An antibody Fv against a bacterial six-bladed beta-propeller

The starting design is an antibody Fv whose two chains both rest on the loops and strands of a bacterial six-bladed beta-propeller. Every structure and binding outcome here comes from computation rather than experiment.

Target: MARGKMEPRMKRLLTTGLLALGLLALSSGWGHALPIKTEILNPQKKMIGRAHVYIDYVELLDPAEQLKGRVGFVKADGRFQLFIVRDGDKQEWVGRAANRRLYDTKGKLLALYDWTTFWVYVYTPEGEKLGQARCLSFRGICAAGVASYLTGLLEPQ

Starting design: VH: QVQLVQSGAEVKKPGSSVKVSCKASGYTFTIYSISWVRQAPGQGLEYLGYIEPSDGYTNYNDKFKGRVTITADKSTSTAYMELSSLRSEDTAVYYCARDGYLDYYGSFNVWGQGTMVTVSS VL: DVVMTQSPLSLPVTLGQPASISCRSSQSLEEFDAPPELYWFQQRPGQSPRRLIYKASYRASGVPDRFSGSGSGTDFTLKISRVEAEDVGVYYCMQSYYYPITFGQGTKLEIK

Folding the sequences together gives this model.
């Protein structure tokens, strides 16, 4: 099944460049509540990254607080779809999250994610734990962001 | 059966502290969080914070930061909530409740019986 | 903090008749890829809260099927299809989507 298939409207928005979707969806109209800051832990509970979680996007950082990318969502046809954007000199759409699953741009399943009241968890498609993070709010977008970080999706290919 | 049993009622003077206990039984204490909630007479419920007994991690409602301390003793399967610098508006029934740390559907499904704390001069 | 506003605050109902309780949040509980983190509790006189509904619409174990929850965004509803004498008490909604967790002010259900 093409569960990870990108909506045509989202493709057009991404292909029109950085200012069309990424900045408008991530920067305009969004609140400025202080981010929830949390640590991304590997299966041995060692901190290997950081997340700054906002109302409608999350920033993913390495342990030295270097920004690795952003995960946000756009509303299309009354539904929310998550897109994942690598940060750097140029922003690049690199994946999508939906239905507790993370996909790359070609629809390949990269990870499963889930959460409890205070924690998000990420697993391989085979069910092995990749890591976790405490997310006291916005757990769905936090989980997708943490999954993007833990699968290496935000690293240059 | 899963149970949370709290310590008895307390009467306190303004400026003092109170420490309420919550003893868990019928499940593995370290795999669930314990949250604390209070209810002033004739009023609704107010969230204080929680603890993860496995590693002692806590997070508090900012309204109570500096006055609330939540702890856990794994050897006795008991959580504690201490509220300092008591005022008359702290008069309430204090509840502990189990939250599903690893049990998605178990969130807030088990509550202690409540502990009445009365703050009066 | 997210404010949860219940309506009505007092709800007298005739036995056997339906009851409906509204809960409105000051901010949307809508999240991609997740049901709303909206809960309903019942507190009978002299008792601790009892969970009735989790995730806006899922009935907790042991809760009669006359209880149902619905809603999305900022607007949520608890319905009791036929009120029984044992339903007397105060009903609270709770959200856990934003920290800190916050509750509605309660709706007192009484038999008239």
């Amino acid at each position: 099944m093409a569960r990870g298939k990108m909506e045509p409207r989202m493709k057009r928005l991404l292909t029109t460049g950085l200012l069309a979707l990424g900045l408008l969806a991530l920067s305009s109209g969004w609140g400025h509540a202080l981010p929830i800051k949390t640590e991304i832990l590997n299966p041995q509970k060692k901190m290997i990254g950081r997340a700054h979680v906002y109302i409608d996007y999350v920033e993913l950082l390495d342990p030295a607080e270097q920004l690795k990318g952003r995960v946000g969502f756009v509303k299309a046809d009354g539904r929310f779809q998550l897109f994942i954007v690598r940060d750097g000199d140029k922003q690049e759409w690199v994946g999508r999250a939906a239905n507790r699953r993370l996909y790359d741009t070609k629809g390949k399943l990269l990870a499963l994610y889930d959460w409890t009241t205070f924690w998000v968890y990420v697993y391989t498609p085979e069910g092995e734990k990749l890591g976790q993070a405490r997310c006291l709010s916005f757990r769905g977008i936090c989980a997708a962001g943490v999954a993007s970080y833990l699968t290496g999706l935000l690293e240059p290919q | 059966q899963v149970q949370l049993v709290q310590s008895g009622a307390e009467v306190k003077k303004p400026g003092s502290s109170v420490k309420v206990s919550c003893k868990a039984s019928g499940y593995t204490f370290t795999i669930y969080s314990i949250s604390w909630v209070r209810q002033a007479p004739g009023q609704g419920l107010e969230y204080l914070g929680y603890i993860e007994p496995s590693d002692g991690y806590t997070n508090y409602n900012d309204k109570f930061k500096g006055r609330v301390t939540i702890t856990a003793d794994k050897s006795t399967s008991t959580a504690y909530m201490e509220l300092s610098s008591l005022r008359s508006e702290d008069t309430a029934v204090y509840y502990c409740a189990r939250d599903g740390y690893l049990d998605y559907y178990g969130s807030f499904n088990v509550w202690g019986q409540g502990t009445m704390v009365t703050v009066s001069s | 903090d997210v404010v949860m506003t219940q309506s009505p605050l007092s709800l007298p109902v005739t036995l056997g008749q339906p009851a409906s309780i509204s809960c409105r949040s000051s901010q949307s509980l809508e999240e991609f890829d997740a049901p709303p983190e909206l809960y309903w509790f019942q507190q009978r006189p002299g008792q601790s809260p009892r969970r009735l509904i989790y995730k806006a619409s899922y009935r907790a174990s042991g809760v009669p099927d006359r209880f149902s929850g619905s809603g999305s965004g900022t607007d949520f509803t608890l319905k009791i299809s036929r009120v029984e004498a044992e339903d007397v008490g105060v009903y609270y909604c709770m959200q856990s989507y934003y920290y800190p967790i916050t509750f509605g002010q309660g709706t007192k259900l009484e038999i008239k």

Numbering is sequential along each chain, and binder residues are labelled heavy-chain or light-chain. The heavy-chain loops cover target T116 to W119 and bring acidic side chains to target R134. Light-chain CDR-L3 follows target L136 to R139, while CDR-L1 reaches target F80, W115 and I141. Each mutant is compared with its parent, the best design so far.

With light-chain Y97→L and Y99→E, predicted engagement with the target fades sharply. In the parent, light-chain Y97 lies against target F138, and light-chain Y99 against target F118 and L136. The mutant cannot be placed reliably. A charge beside that hydrophobic pair is plausibly costly, but the two mutations are not separated.

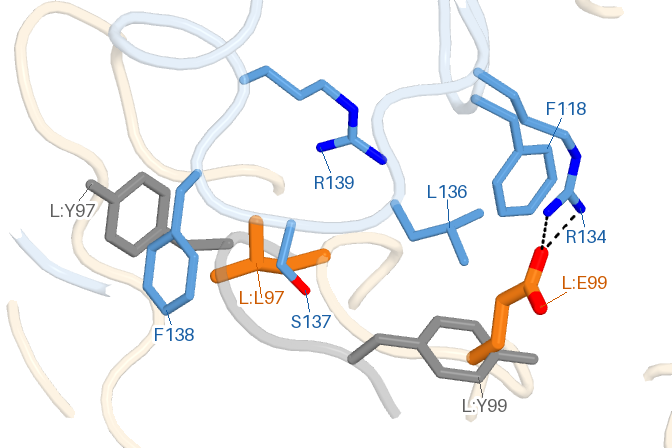
Light-chain Y97→L and Y99→E near target F118, L136 and F138, with old side chains gray, new ones orange and target residues blue. The close-ups each come from a single predicted structure, whose polar contacts are dashed; the text goes by what most predictions agree on, which may be fewer bonds.

Consider light-chain Y99→M, which worsens predicted binding. Methionine is hydrophobic, yet the model finds no dependable arrangement for this mutant. The parent's hydrogen bond from this position to target S137 uses the binder's backbone, so the likelier loss is the flat ring against target F118 and L136.

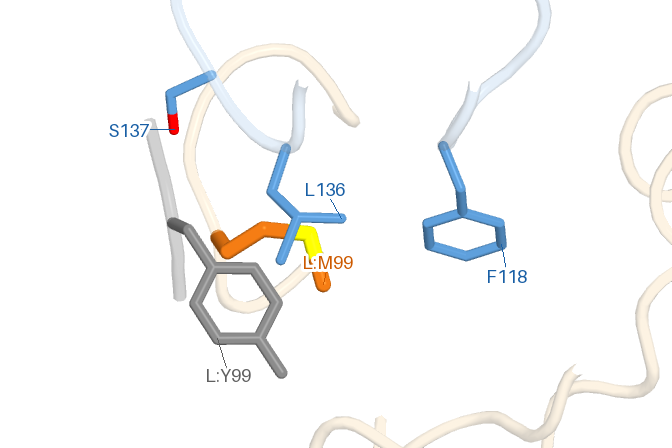
Light-chain Y99→M beside target F118, L136 and S137.

When you put heavy-chain Y101→F and light-chain Y97→K and Y99→E into the binder, computed affinity falls steeply. Heavy-chain Y101 touches target W119 and bonds through its backbone to target T116, and phenylalanine could in principle do both. Suspicion therefore falls on the new light-chain charges, though the mutant's placement is too uncertain to confirm it.

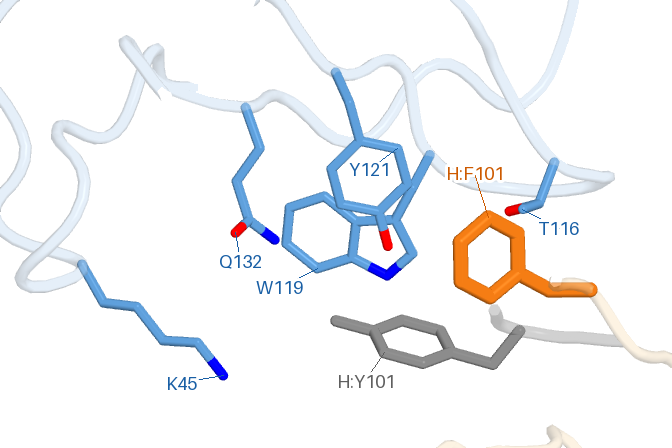
Heavy-chain Y101→F, overlaid on the parent's pose, near target T116, W119 and Y121.

Carrying light-chain A34→L, the binder is predicted to bind far worse than the parent. Alanine sets its methyl group against target W115. No trustworthy pose emerges with leucine, and a reasonable inference is that the space beside the indole ring is too small for it.

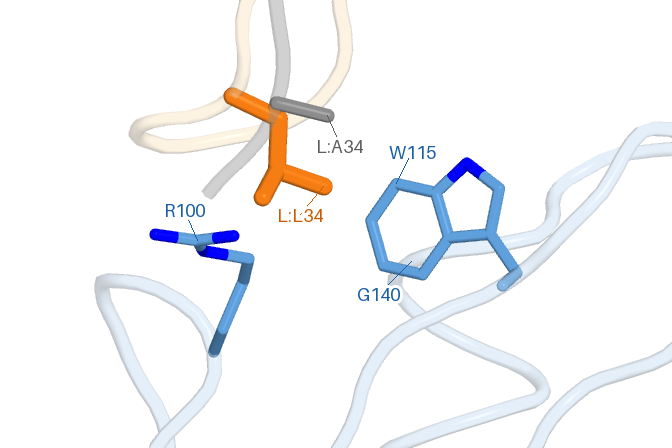
Light-chain A34→L among target R100, W115 and G140.

The heavy-chain E52→D mutant's modelled engagement with the target intensifies. Aspartate keeps the salt bridge to target R134 and the hydrogen bond to target W119, while giving up glutamate's packing against that tryptophan. The shorter side chain may hold the same polar contacts with less flexibility to lose. The gain comes despite heavy-chain D103 now lying near the like-charged target D114, and this mutant becomes the parent.

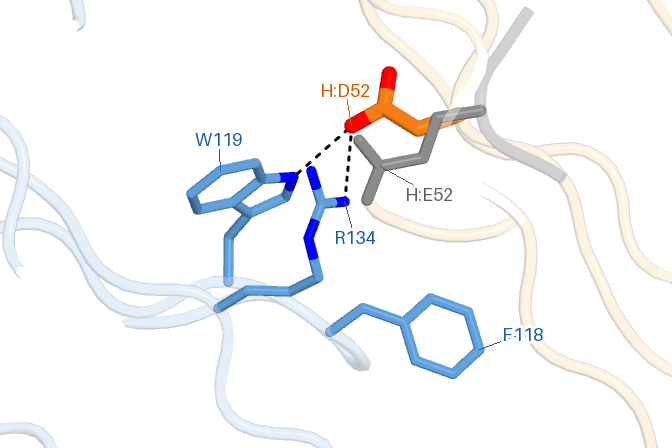
Heavy-chain E52→D with target F118, W119 and R134.

Consider heavy-chain N59→W with light-chain A34→W, which greatly worsens predicted binding. In the parent, heavy-chain N59 touches target L136 and light-chain A34 touches target W115. The mutant has no reliable pose. Crowding at light-chain position 34 would agree with the leucine result, although either tryptophan could be responsible.

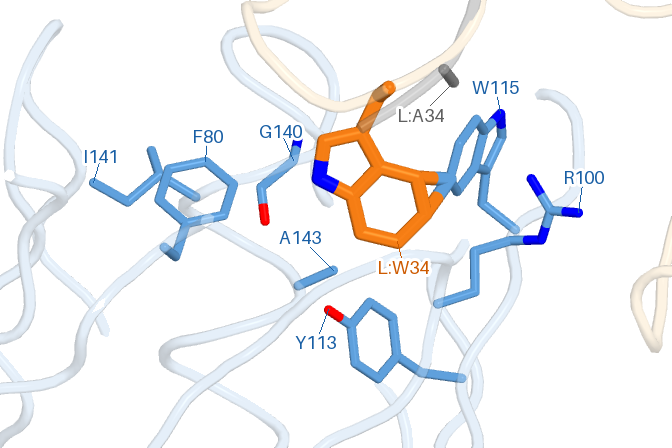
Light-chain A34→W near target Y113, W115 and I141.

When you put light-chain F32→I and D33→Y into the binder, expected affinity drops a long way. Light-chain F32 nestles among target F80, A97, G140 and I141, while light-chain D33 hydrogen-bonds to target Y113 and the backbone of target N99 and R100. A bulky tyrosine probably cannot reproduce that compact network, but the mutant's contacts remain unresolved.

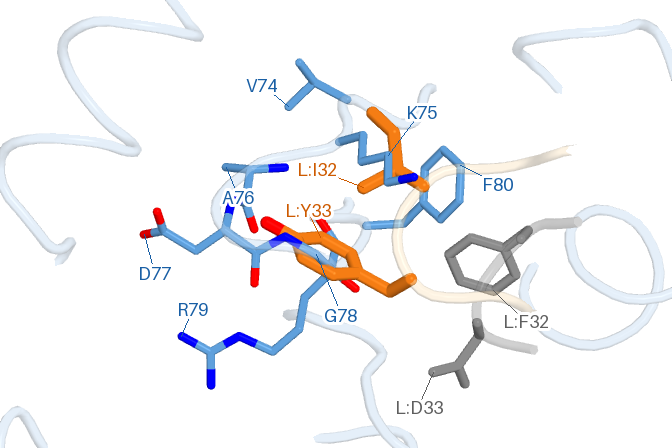
Light-chain F32→I and D33→Y, overlaid on the parent's pose, beside target V74 to F80.

Carrying heavy-chain D55→Y, the binder is modelled as binding much worse than the parent. The mutation removes an acid that forms a salt bridge with target R134, and the complex is no longer well defined. This suggests that heavy-chain D52 alone is not enough to hold the arginine.

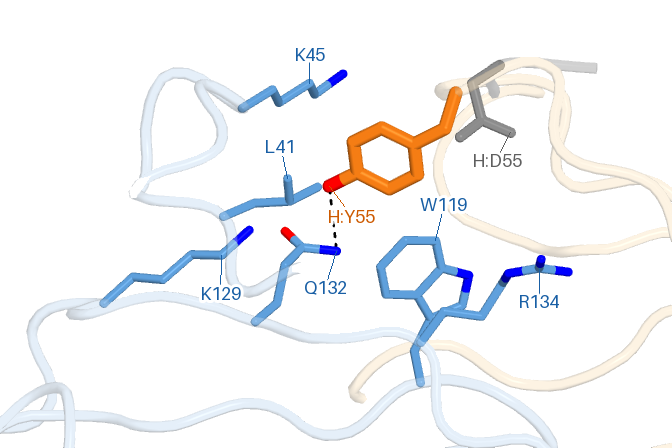
Heavy-chain D55→Y near target W119, Q132 and R134.

With light-chain A56→V and Y99→F, predicted engagement fades. Light-chain position 56 has no consistent target contact before or after, and phenylalanine retains tyrosine's contacts with target F118, L136 and S137. Elsewhere, heavy-chain G100 gains a backbone hydrogen bond to target T116, and heavy-chain D103 no longer lies close to target D114. These contacts do not explain the decline.

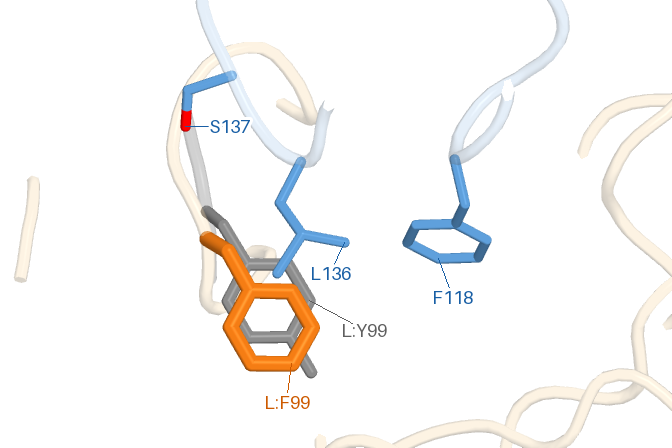
Light-chain Y99→F beside target F118, L136 and S137.

Consider heavy-chain Y50→W and Y57→W, which together make computed binding far worse. Heavy-chain Y50 rests on target F118 and L136, and heavy-chain Y57 lies along target R134. The larger rings may not fit where the tyrosines do, though without a credible pose neither can be singled out.

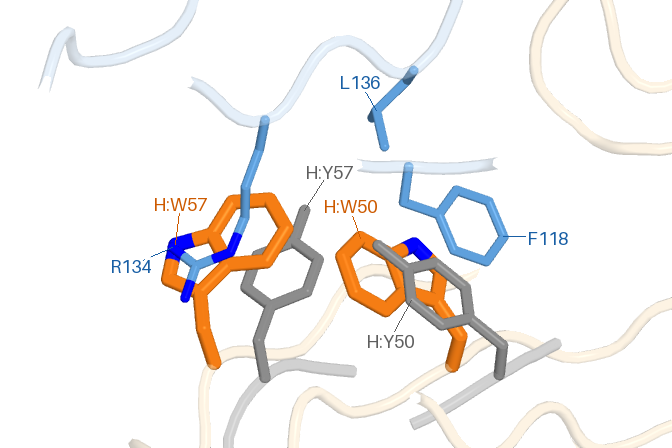
Heavy-chain Y50→W and Y57→W with target F118, R134 and L136.

When you put heavy-chain N59→H and D99→L and light-chain F32→L into the binder, predicted affinity falls heavily. In the parent, these positions meet target L136, target T117 and F118, and the patch around target F80, respectively. Leucine cannot make the side-chain hydrogen bond from heavy-chain D99 to target T117. That is one possible cause in a triple mutant whose placement is uncertain.

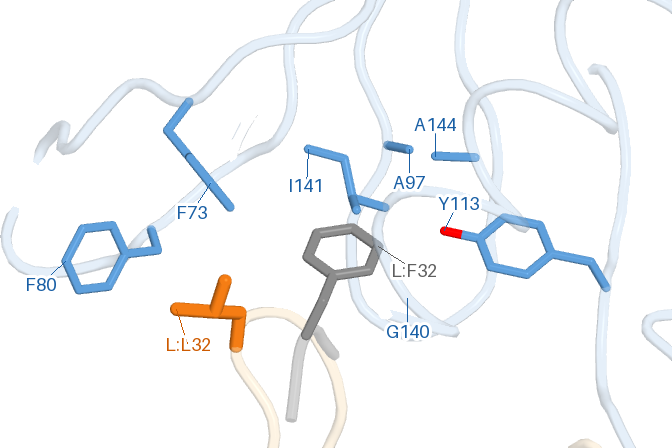
Light-chain F32→L among target F73, F80, A97 and I141.

Carrying light-chain F32→I and Y97→S, the binder is predicted to bind better than the parent. Isoleucine keeps target I141 but trades target F80, A97 and G140 for D56 and F73. Serine gives up the contacts with target F138 while retaining the backbone hydrogen bond to target S137, and light-chain E31 loses its bond to target G140.

The contacts offer no clear source for the gain, but neither aromatic ring appears indispensable. The earlier loss with this same isoleucine now points more toward its partner, light-chain D33→Y. The isoleucine and serine both carry forward.

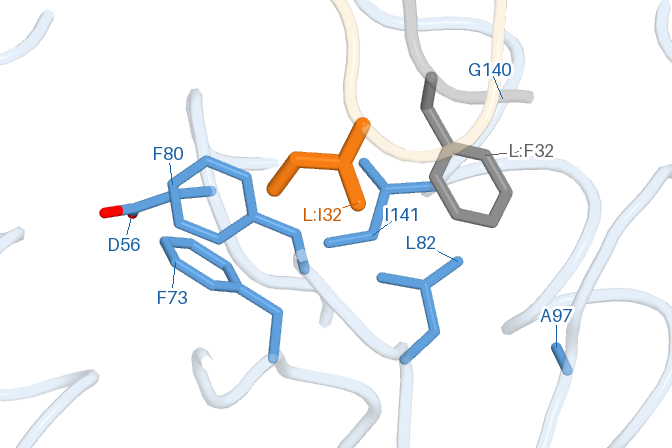
Light-chain F32→I among target D56, F73, F80 and I141.

With heavy-chain S33→D and light-chain E31→D and E37→Q, modelled engagement intensifies. Light-chain position 31 exchanges a salt bridge with target R139 for hydrogen bonds to the backbone of target R139, G140 and I141. Aspartate often caps the backbone amides at the start of a helix, which may be its role here.

Heavy-chain position 33 now only grazes target F118, and light-chain position 37 loses its hydrogen bond to target W115 and just brushes target R139. Heavy-chain Y104 settles against target W115 to T117, as heavy-chain S107 loses its bond to target T117. No single mutation can take the credit, and all three enter the parent.

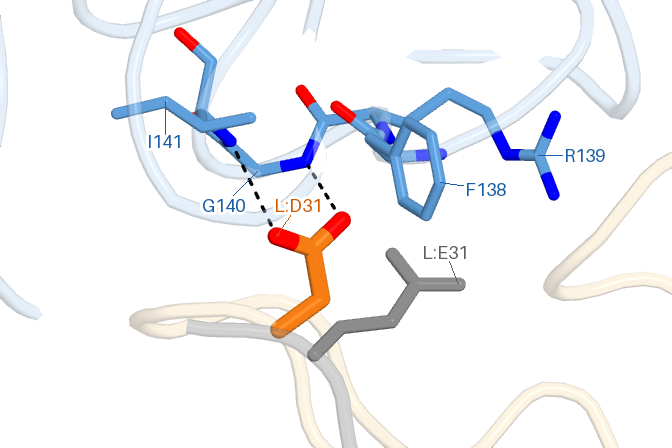
Light-chain E31→D beside target F138, R139, G140 and I141.

Consider light-chain S97→N, which leaves predicted binding about the same. The backbone hydrogen bond with target F138 persists, the one to target R139 disappears, and light-chain E30 gains a salt bridge with target K75. These changes may offset each other at a position that seems to work mainly through its backbone. The parent keeps serine.

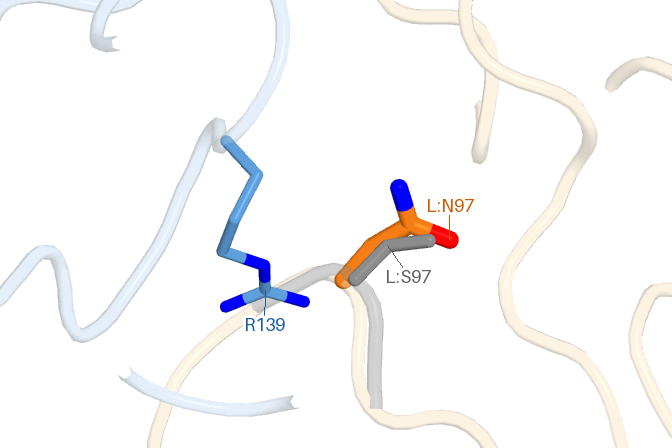
Light-chain S97→N beside target R139.

The best design therefore carries heavy-chain S33→D and E52→D with light-chain E31→D, F32→I, E37→Q and Y97→S. It has a confidently modelled interface and is predicted to bind far better than the start.

Final design: VH: QVQLVQSGAEVKKPGSSVKVSCKASGYTFTIYDISWVRQAPGQGLEYLGYIDPSDGYTNYNDKFKGRVTITADKSTSTAYMELSSLRSEDTAVYYCARDGYLDYYGSFNVWGQGTMVTVSS VL: DVVMTQSPLSLPVTLGQPASISCRSSQSLEDIDAPPQLYWFQQRPGQSPRRLIYKASYRASGVPDRFSGSGSGTDFTLKISRVEAEDVGVYYCMQSSYYPITFGQGTKLEIK

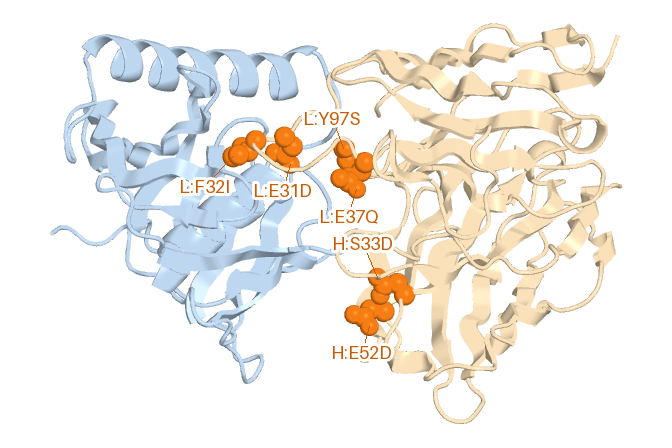
The whole final complex, with the target pale blue, the binder pale orange and side chains that differ from the start as orange spheres.

Against this target, the predictions favor short acidic side chains at the polar sites. Heavy-chain D52 and D55 pair with target R134, and heavy-chain D99 bonds to target T117. Light-chain D31 meets the backbone of target R139 to I141, and light-chain D33 holds target N99, R100 and Y113.

For packing, they favor tyrosines at heavy-chain 50 and light-chain 99 over target F118 and L136, at heavy-chain 57 along target R134, and at heavy-chain 104 across target W115 to T117. Light-chain 32 suits a hydrophobic residue such as isoleucine, light-chain 34 a small alanine, and light-chain 97 can be serine or asparagine. The predictions argue against adding bulk beside target W115, removing the acid at heavy-chain 55 or replacing light-chain Y99. On the weaker evidence of combined mutations, they also discourage enlarging heavy-chain Y50 and Y57 or giving up heavy-chain D99 and light-chain D33.